# A nanobody against Entamoeba nuclear transport factor 2

The target is nuclear transport factor 2 from Entamoeba, or possibly one domain of it. Its site combines a helical surface near the N-terminus with neighbouring strands and a loop.

Target sequence: MSQEQLIQFATQFVNVFYNAFDTNKANLANFFQQMSTLTFETSTVQGQQAVLEKIQSLPFSSTKHVVSVIDAQQIPSNGVTMVLIKVIGKLSIDNENPHLFTETFVLAQNNGNWFVLNDIMRLADI

Starting nanobody: QVQLQESGGGLVQPGGSLRLSCAASGTTYLILDAGWYRQAPGKERELVASISILDGPKYAESVEGRFTISRDNVKNTLYLQMNSLKPEDTAMYYCRDFLLGSWGQGTQVTVSS

A model of the two together, with the target as the first chain:
């Protein structure tokens, strides 16, 4: 397995994820399942419906994610392949000055399909 | 969303070969993790071959040694080379992208004398 291929996979996921988030949050539904957990700032929810409701309830009229860094690692697990992804970038909310953000994903497979097992998002304004 | 289009199906005699293609044109999204499924009349859709950027190709026991899955990143196309075809391989064949969960519309393979 090539590190280049792993980063290419992670980059494609991140681009699709943020495009859906920024243009049509309903398209995120296929990335989350019953076991998916999202921590957005200090709020943690679990399950596909709860995650989507949390994302859709955010008090943002518009968002634009601009990615600066993507790191990825394959997580070894007995018979299961998972990918850890760390993103650093800037998030513009309602066309205002961008905020630094970081987001960490763990992707897992269910019946051959990739989904987000864990998602931790943090605005990193210090 | 990515639209996938299969092609290459048809009627072939036992022992023959076909190559199926699954293309996603007009997009920067690459098909990296994907698979071929088939569904015979009255049966459930089953995975016959998959390719993973992390683990490489895998095959169902019933097709191992006869089918080969591959990718062409330049053409953004997934292939299934099917050799030594048997009547039991008759089915509608579908490709699926594993990251987005998108399906193609299917291409019919019929193996008959």
């Amino acid at each position: 397995m090539s590190q280049e291929q792993l980063i290419q996979f992670a980059t494609q996921f991140v681009n699709v994820f943020y495009n859906a988030f920024d243009t049509n949050k309903a398209n995120l539904a296929n990335f989350f399942q019953q076991m998916s957990t999202l921590t957005f700032e200090t709020s943690t929810v679990q399950g596909q419906q709860a995650v989507l409701e949390k994302i859709q309830s955010l008090p943002f009229s518009s968002t634009k994610h601009v990615v600066s860094v993507i790191d990825a690692q394959q997580i070894p697990s007995n018979g299961v392949t998972m990918v850890l992804i760390k993103v650093i970038g800037k998030l513009s909310i309602d066309n205002e000055n961008p905020h630094l953000f970081t987001e960490t994903f763990v992707l897992a497979q269910n019946n051959g399909n990739w989904f987000v097992l864990n998602d931790i998002m943090r605005l990193a304004d210090i | 969303q990515v639209q996938l289009q299969e092609s290459g199906g048809g009627l072939v005699q036992p022992g023959g070969s076909l190559r199926l293609s699954c293309a996603a044109s007009g997009t920067t999204y690459l098909i990296l993790d994907a698979g071929w499924y088939r569904q015979a009349p009255g049966k459930e859709r089953e995975l016959v071959a998959s390719i993973s950027i992390l683990d490489g190709p895998k095959y169902a026991e019933s097709v191992e040694g006869r089918f080969t899955i591959s990718r062409d990143n330049v053409k953004n196309t997934l292939y299934l080379q099917m050799n030594s075809l048997k009547p039991e391989d008759t089915a509608m064949y579908y490709c699926r992208d594993f990251l987005l969960g998108s399906w193609g519309q299917g291409t019919q393979v019929t193996v008959s004398s």

All structures and binding outcomes here are computed, and none is measured. Numbering runs sequentially along each chain rather than by an antibody scheme. Every substitution is in the binder, within its loops CDR1, CDR2 and CDR3. Each design is compared with the parent sequence, the best found so far.

## The first helix and the Trp114 strand

Is the tyrosine 29 to leucine design expected to keep, gain or lose binding?

Prediction: It is likely to lose a great deal. In CDR1, Tyr29 rests against the target's helical Gln12 and Val16. With leucine, no reliable complex emerges, suggesting that a smaller, branched group cannot replace the broad ring.

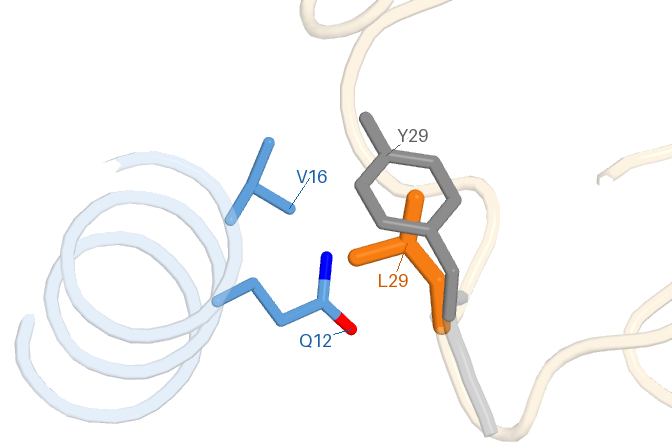
Tyrosine 29 to leucine beside Gln12 and Val16, with the old side chain gray, the new one orange and target residues blue. In every panel, a dashed line is a polar contact in that particular model; some don't hold up in repeat predictions, and the text doesn't count them.

Is the aspartate 33 to proline design going to bind worse?

Prediction: Yes, much worse. Asp33 in CDR1 hydrogen-bonds to the target's Trp114, and the variant has no dependable placement. Proline lacks a polar side chain and constrains the backbone, either of which could be responsible.

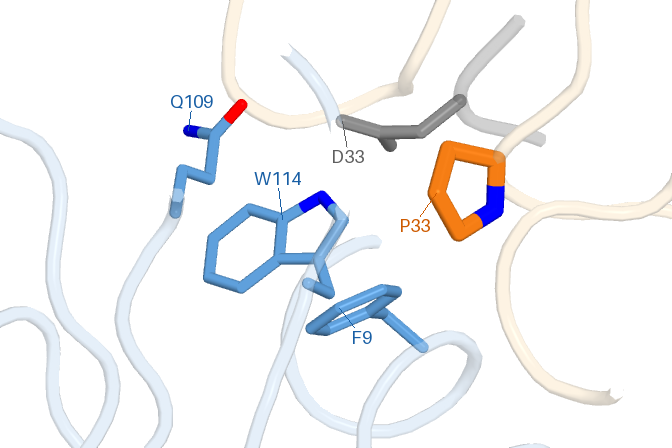
Aspartate 33 to proline, with target Phe9, Gln109 and Trp114.

What does phenylalanine 98 to asparagine do to affinity?

Prediction: It raises it. Both versions of this CDR3 residue touch the target's Gly112 and form a backbone hydrogen bond with its Trp114. Elsewhere, binder Leu54 gains target Val83, while binder Ile53 loses target Gln5 and binder Asp55 loses its bond to target Thr81. These shifts do not clearly explain the gain, though a small polar group may suit the loop's edge. Asn98 joins the parent sequence.

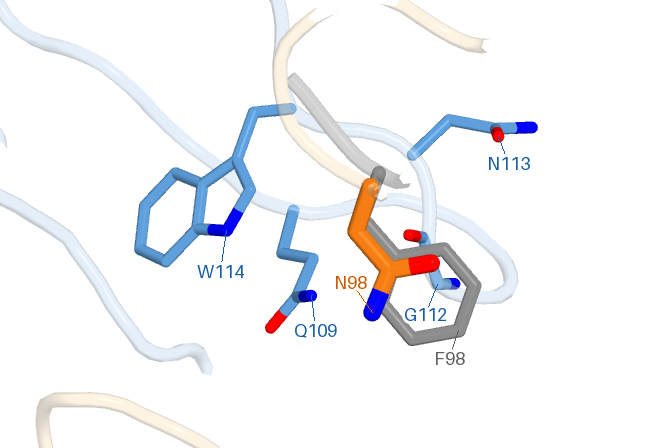
Phenylalanine 98 to asparagine, with target Gln109, Gly112, Asn113 and Trp114.

Does the tyrosine 29 to methionine design outperform the parent sequence?

Prediction: No, it underperforms badly. Tyr29 lies against target Gln12 in this parent, whereas the variant finds no convincing position. Flexible methionine, like leucine, lacks the flat surface that this spot seems to prefer.

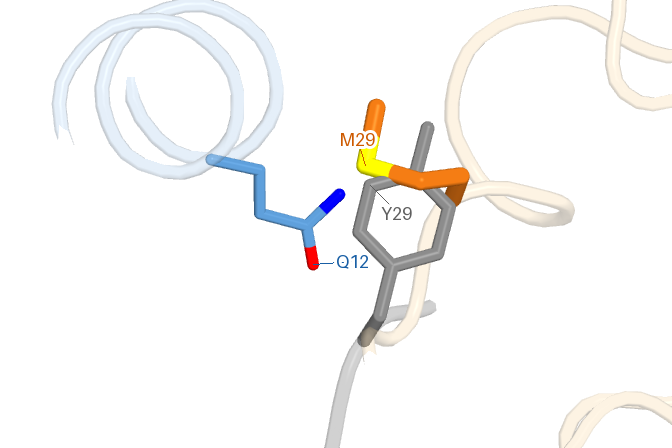
Tyrosine 29 to methionine, overlaid on the parent's pose beside target Gln12.

## Around Gln8, Phe9 and Val16

If the binder carried isoleucine 53 to valine and leucine 100 to asparagine, would binding get stronger?

Prediction: No, it would weaken sharply. Ile53 in CDR2 meets target Phe9, and Leu100 in CDR3 covers target Val16. The variant's docking is uncertain. Both substitutions remove hydrophobic surface, a plausible cost, but their effects cannot be separated.

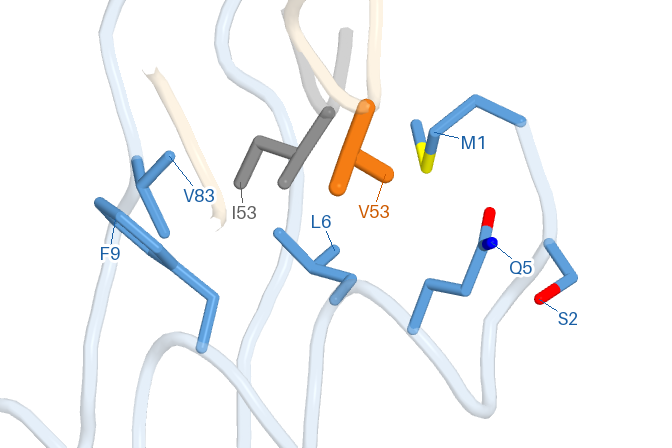
Isoleucine 53 to valine, overlaid on the parent's pose near target Gln5, Leu6, Phe9 and Val83.

Do leucine 32 to isoleucine and aspartate 33 to proline make the binder stick better?

Prediction: No, they make binding far worse. Leu32 in CDR1 sits against target Gln8 and Phe9, while Asp33 here hydrogen-bonds to target Gln109 and Trp114. No trustworthy arrangement replaces these contacts. Proline is already damaging alone, so this says little about isoleucine.

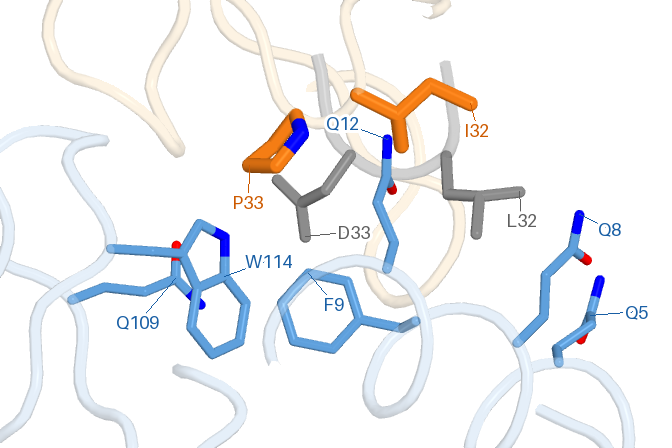
Leucine 32 to isoleucine and aspartate 33 to proline, with target Gln8, Phe9, Gln109 and Trp114.

Should the leucine 30 to threonine design keep, gain or lose binding?

Prediction: It is likely to lose heavily. This CDR1 position keeps its backbone hydrogen bond to target Gln12, but threonine gives up leucine's contact with target Gln8. Binder Asp33 also loses its bond to target Gln109, and binder Leu54 leaves target Gln74 and Val83. New contacts, including binder Leu32 with target Gln12, apparently do not compensate. Leucine's reach may help seat the loop.

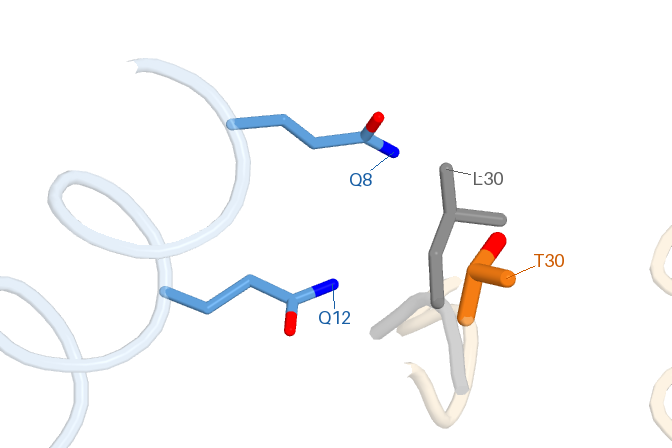
Leucine 30 to threonine, with target Gln8 and Gln12.

Is the design with threonine 28 to aspartate and isoleucine 53 to phenylalanine going to bind worse?

Prediction: No, better. Position 28 in CDR1 only grazes target Gln12, before and after. Where Ile53 meets target Phe9, Phe53 also reaches Gln5 and Leu6, although binder Asp33 loses target Gln109 and binder Leu54 loses target Val83. Fuller coverage of the helix by the ring is a plausible explanation, but neither substitution is tested alone. Both enter the parent sequence.

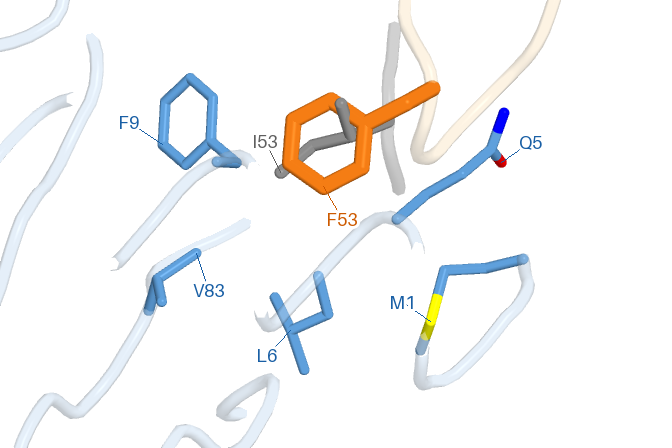
Isoleucine 53 to phenylalanine, with target Gln5, Leu6, Phe9 and Val83.

What do tyrosine 29 to phenylalanine and aspartate 33 to phenylalanine do to affinity?

Prediction: They reduce it greatly. The parent's Tyr29 touches target Gln12, and its Asp33 both hydrogen-bonds to and leans on target Trp114. The variant cannot be placed with confidence. Losing the carboxylate could be enough, so the value of the tyrosine hydroxyl remains unknown.

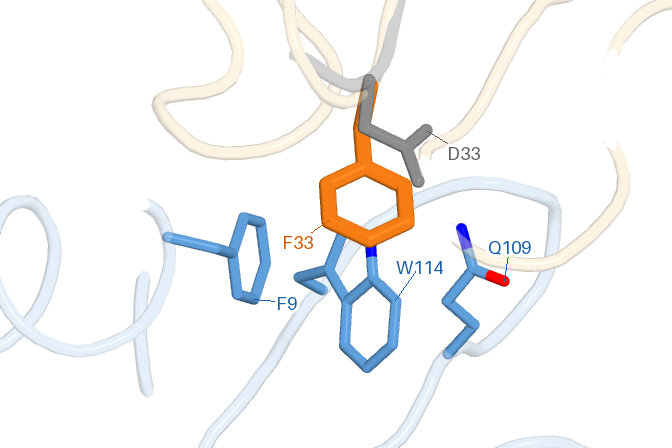
Aspartate 33 to phenylalanine, overlaid on the parent's pose near target Phe9, Gln109 and Trp114.

## The aromatic patch and its rim

Does the leucine 99 to isoleucine design outperform the parent sequence?

Prediction: No, it falls far short. Leu99 in CDR3 nestles among target Phe9, Phe13 and Trp114, while the isoleucine variant has no well-defined binding mode. The two are equally large and similarly hydrophobic, so shape probably matters: isoleucine branches closer to the backbone.

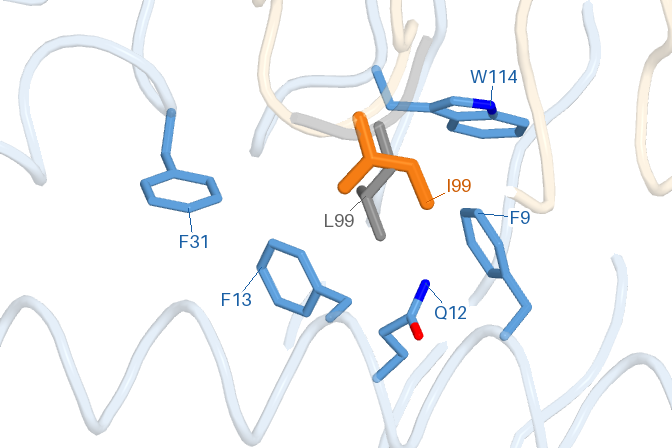
Leucine 99 to isoleucine, with target Phe9, Phe13, Phe31 and Trp114.

If the binder carried proline 57 to threonine, would binding get stronger?

Prediction: Yes, it would. Neither residue at this CDR2 position makes lasting contact with the target. However, binder Phe53 gains target Val83 and Trp114, and binder Tyr29 regains target Val16, while binder Leu54 leaves target Thr81 and Trp114. Removing proline's constraint may let the loop seat its phenylalanine more deeply. Thr57 is carried into the parent sequence.

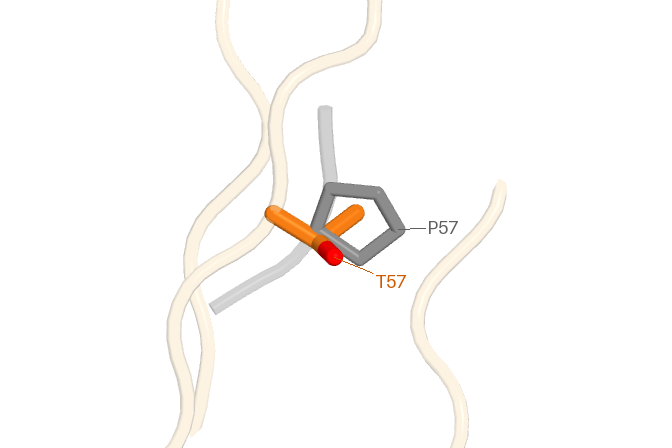
Proline 57 to threonine, with no target residue near enough to draw.

Does aspartate 33 to tyrosine make the binder stick better?

Prediction: No, binding becomes much worse. Asp33 lies against target Trp114 and hydrogen-bonds to it, but the tyrosine design yields no credible complex. Alongside the proline and phenylalanine results, this suggests a need for a compact hydrogen-bond acceptor.

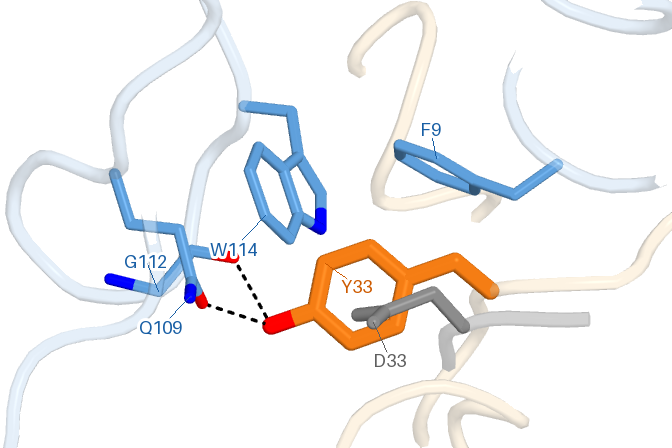
Aspartate 33 to tyrosine, with target Phe9, Gln109, Gly112 and Trp114.

Is the design with tyrosine 29 to glutamine and leucine 99 to isoleucine expected to keep, gain or lose binding?

Prediction: It is likely to lose substantially. Tyr29 covers target Gln12 and Val16, and Leu99 now touches target Phe31 as well as Phe9, Phe13 and Trp114. The variant's orientation is unresolved. Ile99 is costly by itself, so glutamine's share is unclear.

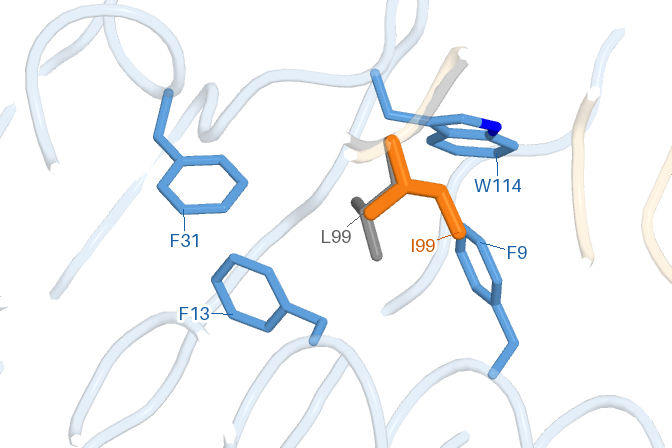
Leucine 99 to isoleucine, overlaid on the parent's pose among target Phe9, Phe13, Phe31 and Trp114.

Is the leucine 54 to methionine design going to bind worse?

Prediction: No, about equally. Leu54 in CDR2 now only brushes target Ser2, Gln5 and Gln74, and methionine settles against Ser2. This peripheral position seems to accept either side chain. The parent sequence keeps leucine.

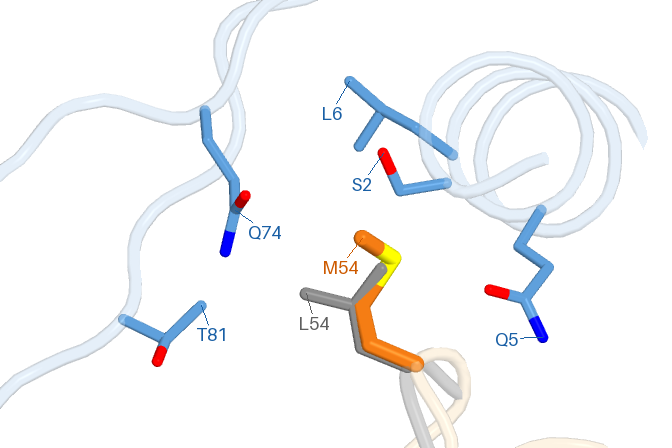
Leucine 54 to methionine, with target Ser2, Gln5 and Gln74.

What does asparagine 98 to valine do to affinity?

Prediction: It reduces it steeply. Valine touches target Trp114, but the backbone hydrogen bond to that residue and the contact with target Gly112 disappear. Binder Leu99 also loses target Phe31 and Trp114, and binder Phe53 loses target Gln5. Since phenylalanine and asparagine both support the bond, valine's branching next to the backbone is a likelier cause than its hydrophobicity.

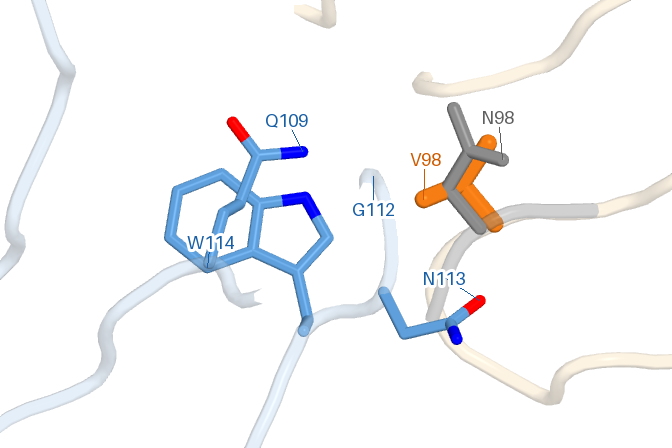
Asparagine 98 to valine, with target Gln109, Gly112, Asn113 and Trp114.

Does the design with leucine 32 to isoleucine and leucine 100 to glycine outperform the parent sequence?

Prediction: No, it underperforms by a wide margin. The parent's Leu32 contacts target Gln8 and Phe9, and its Leu100 contacts target Val16, but the variant has no secure fit. Isoleucine changes the shape, while glycine removes a side chain and loosens the loop. Either could be responsible.

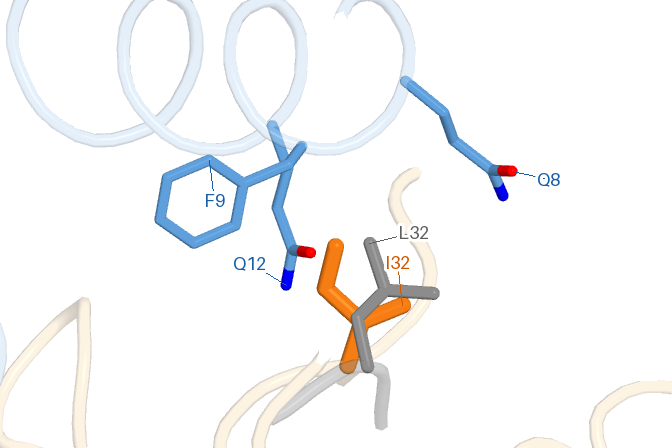
Leucine 32 to isoleucine, with target Gln8, Phe9 and Gln12.

## The whole interface

The best design carries threonine 28 to aspartate, isoleucine 53 to phenylalanine, proline 57 to threonine and phenylalanine 98 to asparagine. It is predicted to bind far better than the starting nanobody, with a confidently modelled interface.

Final sequence: QVQLQESGGGLVQPGGSLRLSCAASGTDYLILDAGWYRQAPGKERELVASISFLDGTKYAESVEGRFTISRDNVKNTLYLQMNSLKPEDTAMYYCRDNLLGSWGQGTQVTVSS

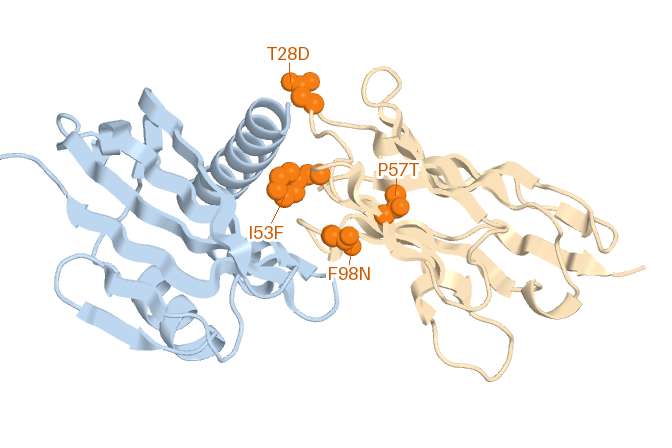
The final complex, with the target pale blue, the binder pale orange and side chains that differ from the start as orange spheres.

The predictions favor hydrophobic side chains of the right shape on the target's aromatic patch. Binder Leu99 fits among target Phe9, Phe13, Phe31 and Trp114, and binder Phe53 extends from the first helix to target Val83 and Trp114, apparently helped by Thr57. Along that helix, the predictions favor tyrosine at binder position 29 and leucine at 30. Leucines at 32 and 100 are sensible to keep, although neither is changed alone.

Beside target Trp114, they favor small polar binder residues: Asp33 for its hydrogen bond, and Asn98, which preserves the backbone pairing. Binder Arg96 and Asp55 hydrogen-bond to target Asn113 and Gln5 respectively but are untested, while position 54 accepts leucine or methionine.

The binder substitutions they disfavor are leucine or methionine at 29, proline or a bulky ring at 33, and branching next to the backbone at 30, 98 and 99.